# Fitting a nanobody to a Staygreen domain

The surface this nanobody covers is a set of β-strands and neighbouring loops on a Staygreen protein domain-containing protein from Staphylococcaceae. It offers tyrosine rings, several acidic side chains and a few basic ones.

Target sequence: MGLDMYIYLEDKETKEVIEYSYYRKFNALQGYFVKQYELENCGKVQLTYEMINDIYLMLNEIRHNPEKAHLLMPTFPGPFFGSYKYDQIYHAYVHQAAGDFYHAKFLDYEKYNLYFSSDW

Starting nanobody: QVQLQESGGGLVQPGGSLRLSCTASESSFGILKMGWYRQISGKERELVARINRSGSYTDYSDSVKGRFTITRDNTKNTVYLQMNSLKRGDTAVYYCNALKLTSEGLRHIWGQGTQVTVSS

Co-folded model of the target and the binder:
């Protein structure tokens, strides 16, 4: 039970789906997408370059200034969404996601669409 | 349109074993999770076991932990449920479920079910 989150590519021509990243119970990132883009359970948000860059910069700021976590990407309660503490697990996810969003800036957007989805 | 084909149900004595299989009719592209639910007569459908695409995470209901094992073969678009130490209370219709990425977001796809009966 609980929150699963997916970042994935869709080939624009073939519609083939390729998993890019997966997170479990990183509820702060889920909360960001709910608040900013009104993501619903089993819905999707298409990621533009500007969105990816903005999210990367936010995650990177938290990496370098962890005390800002509660301001920049607050934890987000939900059913079995995990811990709401800004602890070692939270910051491990910030580190992983910062890398994933950084690298996403360089994906081939002529060929692919990039999406965020989640389910719980 | 993805369809799920279940097999392996049947009649078995208490203490016995069965192996359920569920194969997706189309490419594994976009199938993010697969699993098994069951409906005991007169009750609501309940989770039995599920597995994410990579197999890195599995989830079991408390009533089957230690007795049932879910595995996945992505080359065959197939999920398996090994059911050991079966009890009369495991008698139910077992439904395969897949969480599929679609143009509209994430969609749950259900099989038609296979009967498992545990009786002496």
């Amino acid at each position: 039970m609980g929150l699963d989150m997916y970042i994935y590519l869709e080939d624009k021509e073939t519609k083939e789906v390729i998993e890019y990243s997966y997170y479990r119970k990183f509820n702060a990132l889920q909360g960001y997408f709910v608040k900013q883009y009104e993501l619903e359970n089993c819905g999707k948000v298409q990621l533009t370059y500007e969105m990816i860059n903005d999210i990367y910069l936010m995650l990177n700021e938290i990496r370098h200034n962890p005390e800002k976590a509660h301001l920049l990407m607050p934890t987000f309660p939900g059913p079995f969404f995990g811990s709401y503490k800004y602890d070692q697990i939270y910051h491990a996810y910030v580190h992983q996601a910062a890398g994933d969003f950084y690298h996403a800036k360089f994906l081939d957007y002529e060929k692919y669409n990039l999406y965020f989805s989640s389910d719980w | 349109q993805v369809q799920l084909q279940e097999s392996g149900g049947g009649l078995v004595q208490p203490g016995g074993s069965l192996r359920l299989s569920c194969t997706a009719s189309e490419s594994s592209f976009g199938i993010l999770k697969m699993g098994w639910y069951r409906q005991i007569s007169g009750k609501e459908r309940e989770l039995v076991a599920r597995i994410n695409r990579s197999g890195s995470y599995t989830d079991y209901s408390d009533s089957v932990k230690g007795r049932f094992t879910i595995t996945r073969d992505n080359t065959k678009n197939t999920v398996y449920l090994q059911m050991n130490s079966l009890k009369r209370g495991d008698t139910a219709v077992y439904y395969c479920n897949a969480l599929k990425l679609t143009s509209e977001g994430l969609r749950h796809i259900w099989g038609q079910g296979t009967q498992v009966t545990v009786s002496s």

Numbering is sequential along each chain and follows no antibody scheme. The target's strands carry Tyr6, Tyr8 and Tyr22, the acids Asp4, Glu10, Glu19 and Asp119, and Arg24, while its loops supply Met1, Cys42 and Lys44. Every structure here is computed, and every binding outcome is a prediction from a modelled interface rather than a measurement. Each trial mutates the best design so far, called the template.

## Trial 1: CDR1 and CDR3

With Phe29→Arg, Thr102→Tyr, Gly105→Glu and Leu106→Phe present, the binder's hold is predicted to loosen greatly. In the template, Leu106 of CDR3 rests against target Tyr6, Cys42 and Ser117, and its backbone hydrogen-bonds to that of Cys42. Binder Phe29 lies against target Glu16. Larger residues at 105 and 106 may crowd the interface, but the variant cannot be placed reliably, and no single mutation can be blamed.

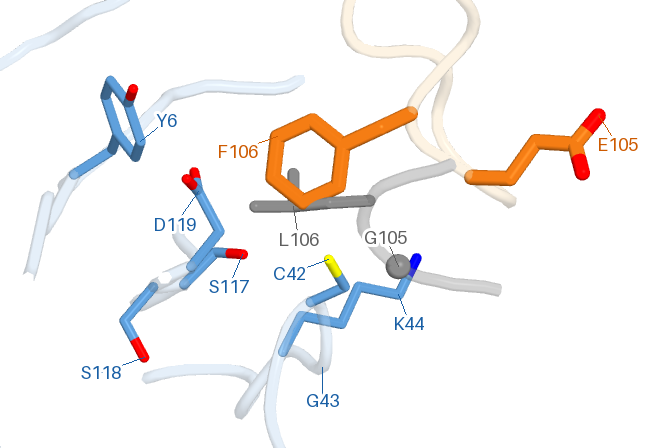
Leu106→Phe and Gly105→Glu near target Tyr6, Cys42 and Ser117, with old side chains gray, new ones orange and target residues blue. These views use one predicted model apiece and draw its polar contacts as dashes; the description keeps to bonds found in a majority of the models.

## Trial 2: All three CDRs

Introduce Gly30→Phe, Arg53→His, Tyr57→Ser and Leu106→Ile, and predicted binding declines. The template's Tyr57, in CDR2, leans on target Arg24 and hydrogen-bonds to it, whereas its Gly30 and Arg53 only graze the surface. The new contacts are uncertain, so the four effects cannot be separated.

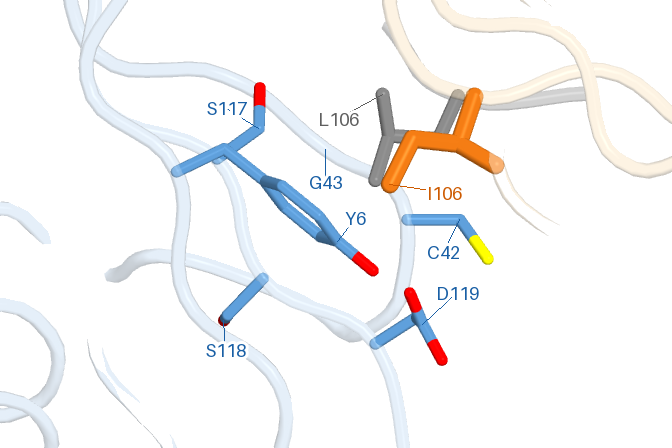
Leu106→Ile beside target Tyr6, Cys42 and Ser117.

## Trial 3: Positions 33, 57, 103 and 105

The variant with Lys33→Leu, Tyr57→Phe, Ser103→Asp and Gly105→Asn is expected to bind far more weakly than the template. Binder Lys33, in CDR1, forms salt bridges with target Asp4 and Asp119, which leucine cannot do. Phenylalanine at 57 also lacks tyrosine's hydrogen-bonding hydroxyl. Lost polar pairing is a plausible cause, though no dependable bound structure emerges.

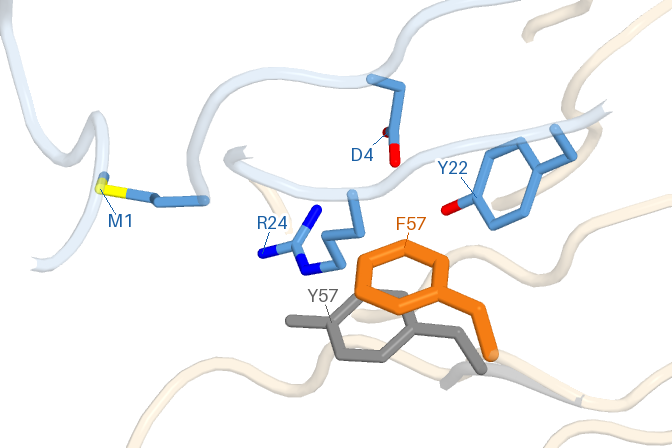
Tyr57→Phe near target Asp4, Tyr22 and Arg24, with the variant laid onto the template's pose.

## Trial 4: CDR1 and CDR2

Carrying Phe29→Trp, Leu32→Pro, Arg50→His and Tyr57→Arg, the nanobody is modelled to associate with the target more readily than the template does. Its Arg57 forms a salt bridge with target Asp4 and a hydrogen bond to Tyr22, despite lying against the like-charged Arg24. Pro32 keeps leucine's contact with target Tyr6, while Trp29 and His50 make no lasting contact.

Elsewhere, binder Arg53 now pairs with target Glu19, Leu101 reaches target Tyr6, and the Thr102 backbone hydrogen-bonds to target Tyr8. The gain may therefore reflect a broader settling of the loops. All four mutations enter the template.

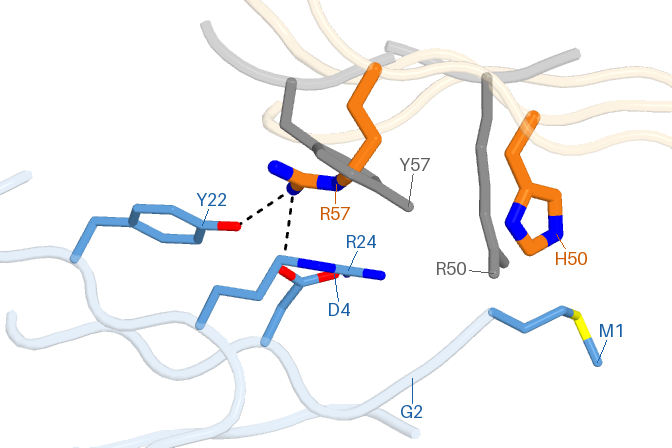
Tyr57→Arg and Arg50→His with target Met1, Asp4, Tyr22 and Arg24.

## Trial 5: Positions 57 and 106

After Arg57→Leu and Leu106→Arg, computed binding deteriorates sharply. Leucine at 57 cannot keep the polar bonds to target Asp4 and Tyr22, and arginine at 106 puts a charge where a hydrocarbon meets target Tyr6 and Cys42. Either could contribute, and the variant's position on the target is unresolved.

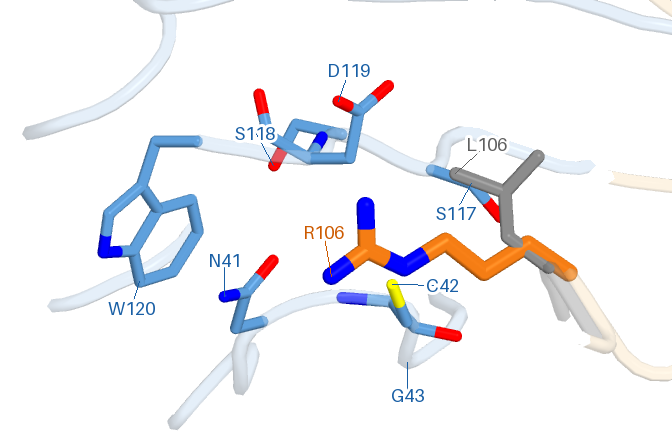
Leu106→Arg overlaid on the template's pose, near target Cys42, Asp119 and Trp120.

## Trial 6: Position 103

Following Ser103→Thr, the nanobody is predicted to bind much less tightly. Both residues hydrogen-bond through the backbone with target Lys44, but only serine bonds to target Glu10. The salt bridge from binder Arg53 to target Glu19 also disappears, and binder Arg57 loses contact with target Arg24. Threonine's extra methyl group may shift CDR3 enough to disturb distant contacts.

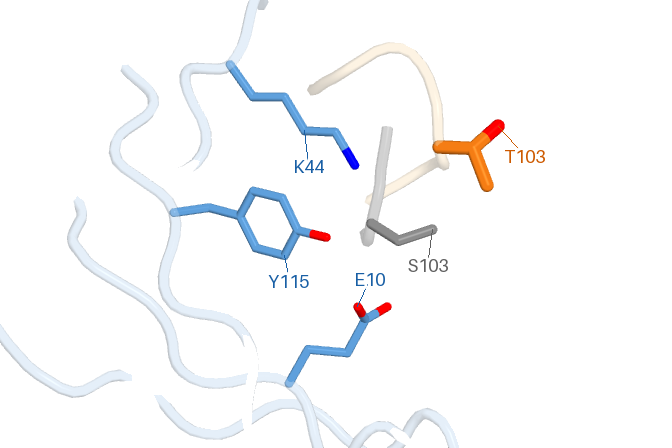
Ser103→Thr among target Glu10, Lys44 and Tyr115.

## Trial 7: Lysine at 106

With Leu106→Lys in place, the binder's modelled grip loosens severely. The template's leucine nestles against target Tyr6, Cys42 and Ser117 through Asp119, while the variant finds no convincing fit. Although Asp119 is nearby, stripping water from lysine's charged tip probably costs more than any pairing returns.

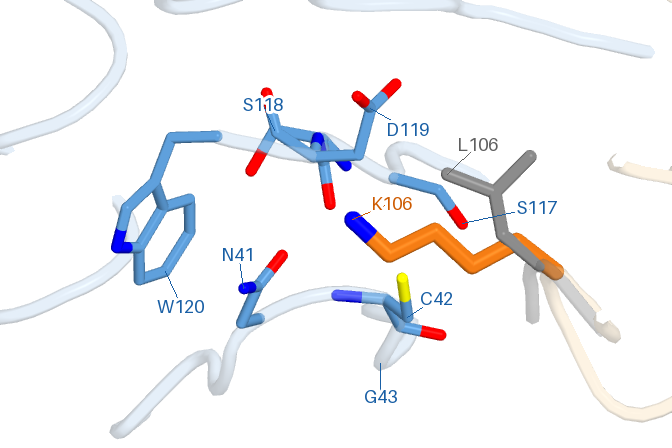
Leu106→Lys superimposed on the template's pose, beside target Cys42, Ser117 and Asp119.

## Trial 8: Positions 33, 57, 103 and 104

Introduce Lys33→Asp, Arg57→Met, Ser103→Met and Glu104→Trp, and the result is a steep decline in predicted binding. In the template, Lys33 and Arg57 both pair with target Asp4. The variant removes those positive charges and sets an acid in front of target Asp4 and Asp119. Repulsion is plausible, but the new geometry is uncertain and the CDR3 mutations may matter too.

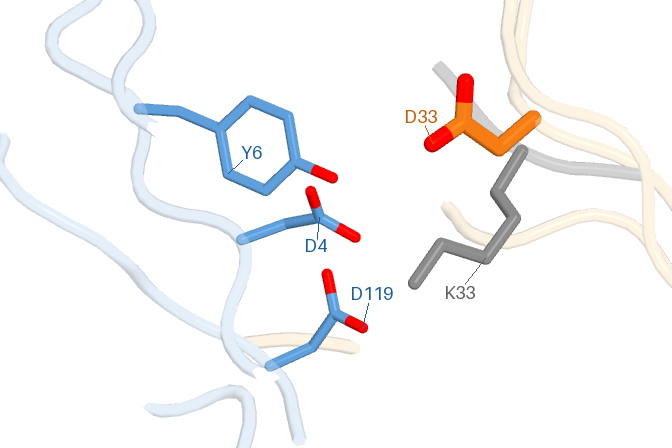
Lys33→Asp placed on the template's pose, with target Asp4, Tyr6 and Asp119.

## Trial 9: Positions 105 and 106

The Gly105→Ala, Leu106→Glu variant is expected to show much weaker binding than the template. Binder Gly105 skims the target loop from Cys42 to Lys44, where room for a side chain may be scarce. Glutamate at 106 would replace nonpolar packing with a negative charge near target Asp119. Without a trustworthy bound model, both explanations remain inferences.

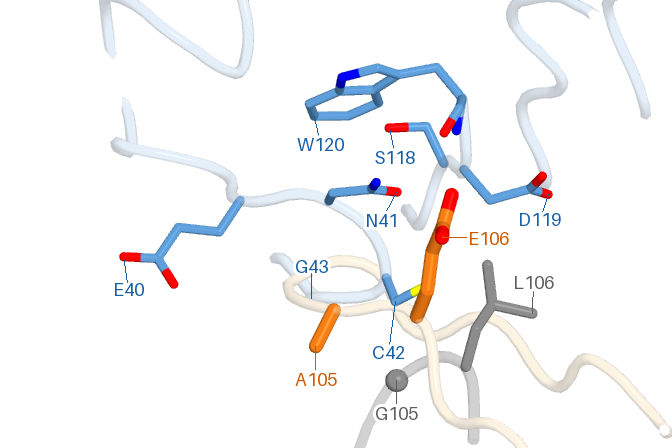
Leu106→Glu and Gly105→Ala laid onto the template's pose, near target Cys42, Gly43 and Asp119.

## Trial 10: Position 33

Bearing Lys33→Glu alone, the nanobody is predicted to associate far less readily, and it has no well-defined binding arrangement. Glutamate cannot replace lysine's salt bridges to target Asp4 and Asp119, and presumably repels both. This isolated reversal supports what trials 3 and 8 only suggest: the acidic patch favors a positive partner.

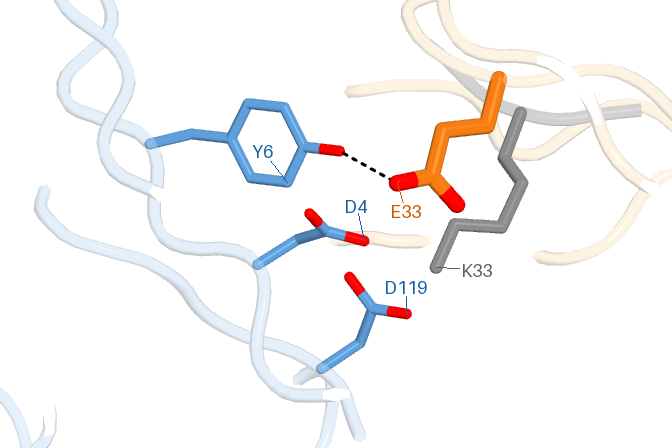
Lys33→Glu with target Asp4, Tyr6 and Asp119.

## Trial 11: Isoleucine at 106

After Leu106→Ile, computed binding improves. Isoleucine retains leucine's packing against target Tyr6, Cys42 and Ser117 through Asp119, along with the backbone hydrogen bond. It is similarly nonpolar but branches closer to the backbone, which may suit this site better.

Binder Asp59 gains a salt bridge to target Arg24, Leu99 meets target Tyr6, and His108 hydrogen-bonds to target Asp119. Meanwhile, Pro32 leaves target Tyr6 and Arg57 draws away from target Arg24. Ile106 joins the template. Its appearance in trial 2 shows how a group of mutations can conceal a useful one, although the template there is different.

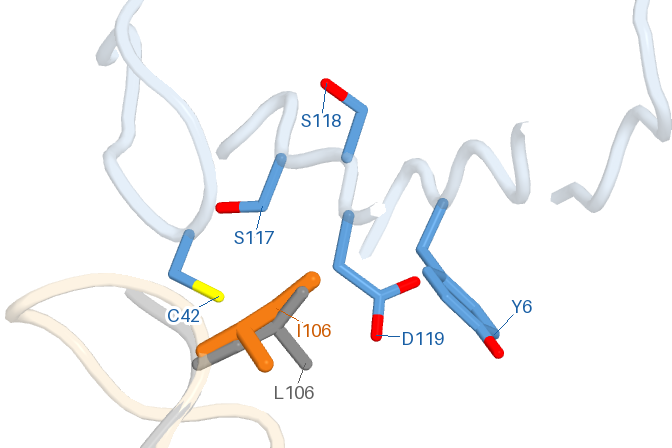
Leu106→Ile with target Tyr6, Cys42, Ser117, Ser118 and Asp119.

## Trial 12: CDR2 and CDR3

Once Arg53→Glu, Arg57→Lys, Leu101→Tyr and Gly105→Lys are present, the binder's predicted hold weakens greatly. Glutamate at 53 would face target Glu19, arginine's salt-bridge partner, with a like charge. Tyrosine adds bulk where binder Leu101 fits against target Tyr6 and Tyr8, and lysine does so at 105. The variant cannot be positioned with confidence, so these remain candidate causes.

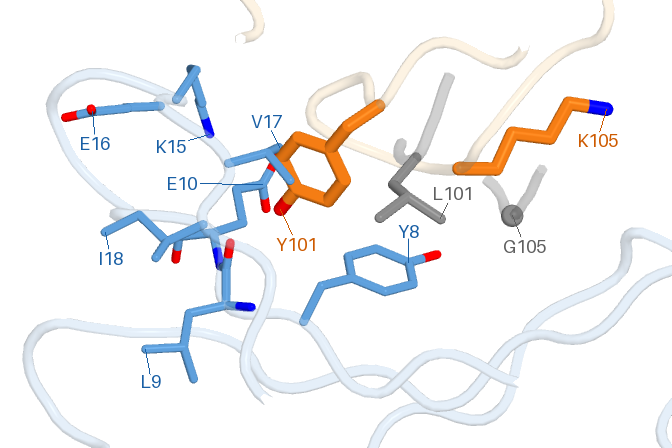
Leu101→Tyr and Gly105→Lys overlaid on the template's pose, near target Tyr8, Glu10 and Val17.

## Trial 13: Positions 57 and 100

Following Arg57→Val and Lys100→Arg, the nanobody is predicted to bind more tightly. By this stage the template's Arg57 simply rests on target Tyr22. Valine instead sits against target Arg24, where a small uncharged neighbour may be easier to accommodate. Binder Pro32 regains target Tyr6, while His108 loses its bond to target Asp119. Neither lysine nor arginine at 100 touches the target steadily, but an indirect effect is possible, so valine cannot take sole credit. Both mutations are carried forward.

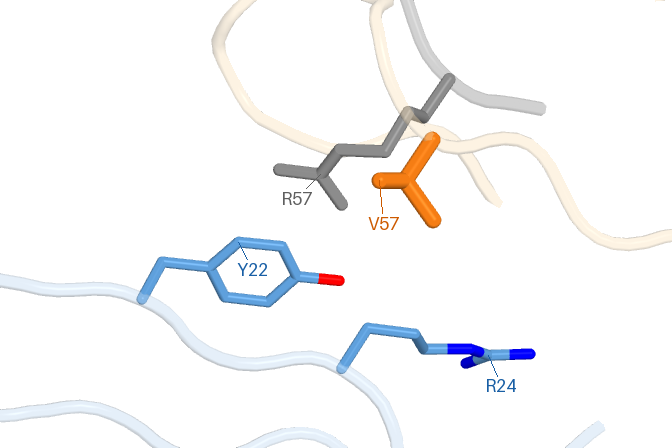
Arg57→Val beside target Tyr22 and Arg24.

## Trial 14: Positions 52, 99, 103 and 105

Introduce Asn52→Asp, Leu99→Met, Ser103→Arg and Gly105→Thr, and modelled binding falls steeply. In the template, Leu99 touches target Tyr6, and Ser103 lies against target Tyr115 while keeping its backbone bond to Lys44. The new contacts are unresolved, but poor tolerance of a larger residue at 103 would agree with trial 6.

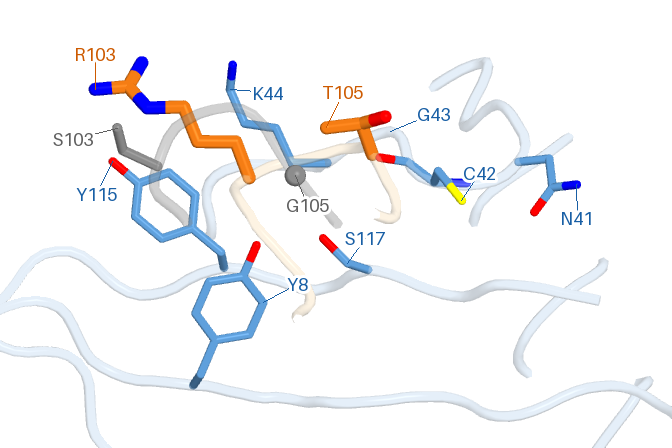
Ser103→Arg and Gly105→Thr set on the template's pose, near target Tyr8, Lys44 and Tyr115.

## Trial 15: Position 102

The Thr102→Tyr variant is expected to bind more weakly than the template. This CDR3 position keeps its backbone hydrogen bond to target Tyr8, but binder Glu104 loses a salt bridge to target Lys44. The larger ring gains no contact and may unsettle the neighbouring stretch of loop.

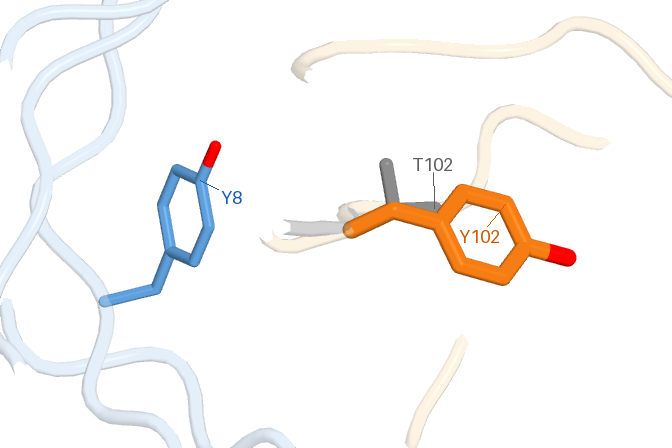
Thr102→Tyr next to target Tyr8.

## Trial 16: Positions 32, 33, 53 and 101

With Pro32→His, Lys33→Ser, Arg53→Lys and Leu101→Met, the nanobody is predicted to associate much less readily. Serine cannot form Lys33's salt bridges to target Asp4 and Asp119, and the mutations at 32 and 101 alter side chains that cover target Tyr6. Losing the charge fits earlier results, though no reliable complex is available to show which change matters most.

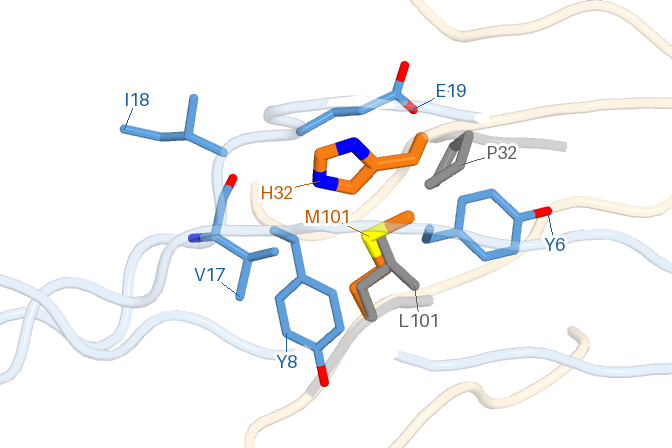
Leu101→Met and Pro32→His near target Tyr6, Tyr8 and Val17.

## The resulting design

The best design is the template from trial 13, predicted to bind far better than the starting nanobody. It differs from the start by Phe29→Trp, Leu32→Pro, Arg50→His, Tyr57→Val, Lys100→Arg and Leu106→Ile.

Final nanobody: QVQLQESGGGLVQPGGSLRLSCTASESSWGIPKMGWYRQISGKERELVAHINRSGSVTDYSDSVKGRFTITRDNTKNTVYLQMNSLKRGDTAVYYCNALRLTSEGIRHIWGQGTQVTVSS

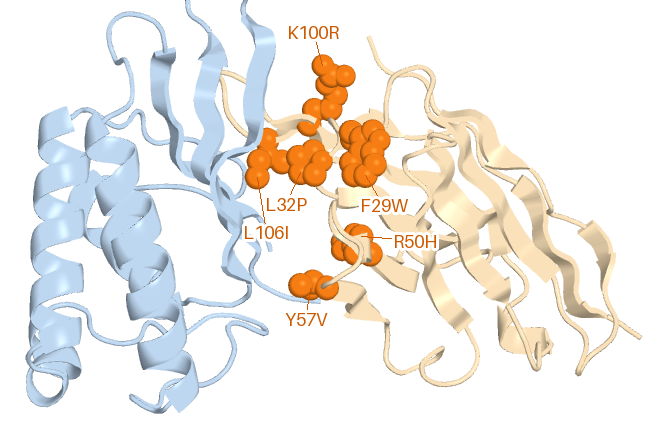
The whole final complex, with the target pale blue, the binder pale orange and side chains that differ from the start as orange spheres.

## What this target wants from a binder

The predictions favor nonpolar side chains around target Tyr6, supplied by binder Pro32, Leu99, Leu101 and Ile106. At 106, isoleucine does better than leucine, and both preserve the backbone hydrogen bond to target Cys42.

Around that patch, they favor complementary charges. The clearest case is binder Lys33 facing target Asp4 and Asp119. The final model also pairs binder Arg53, Asp59 and Glu104 with target Glu19, Arg24 and Lys44, respectively, and accommodates a small nonpolar valine at 57. In CDR3, compact Thr102 and Ser103 are preferred to the replacements tried, and they make backbone hydrogen bonds to target Tyr8 and Lys44.

The predictions argue against a charge at binder position 106, loss or reversal of the charge at 33, and added bulk at 102 or 103. Keeping Gly105 also looks prudent, although every replacement there comes with other mutations.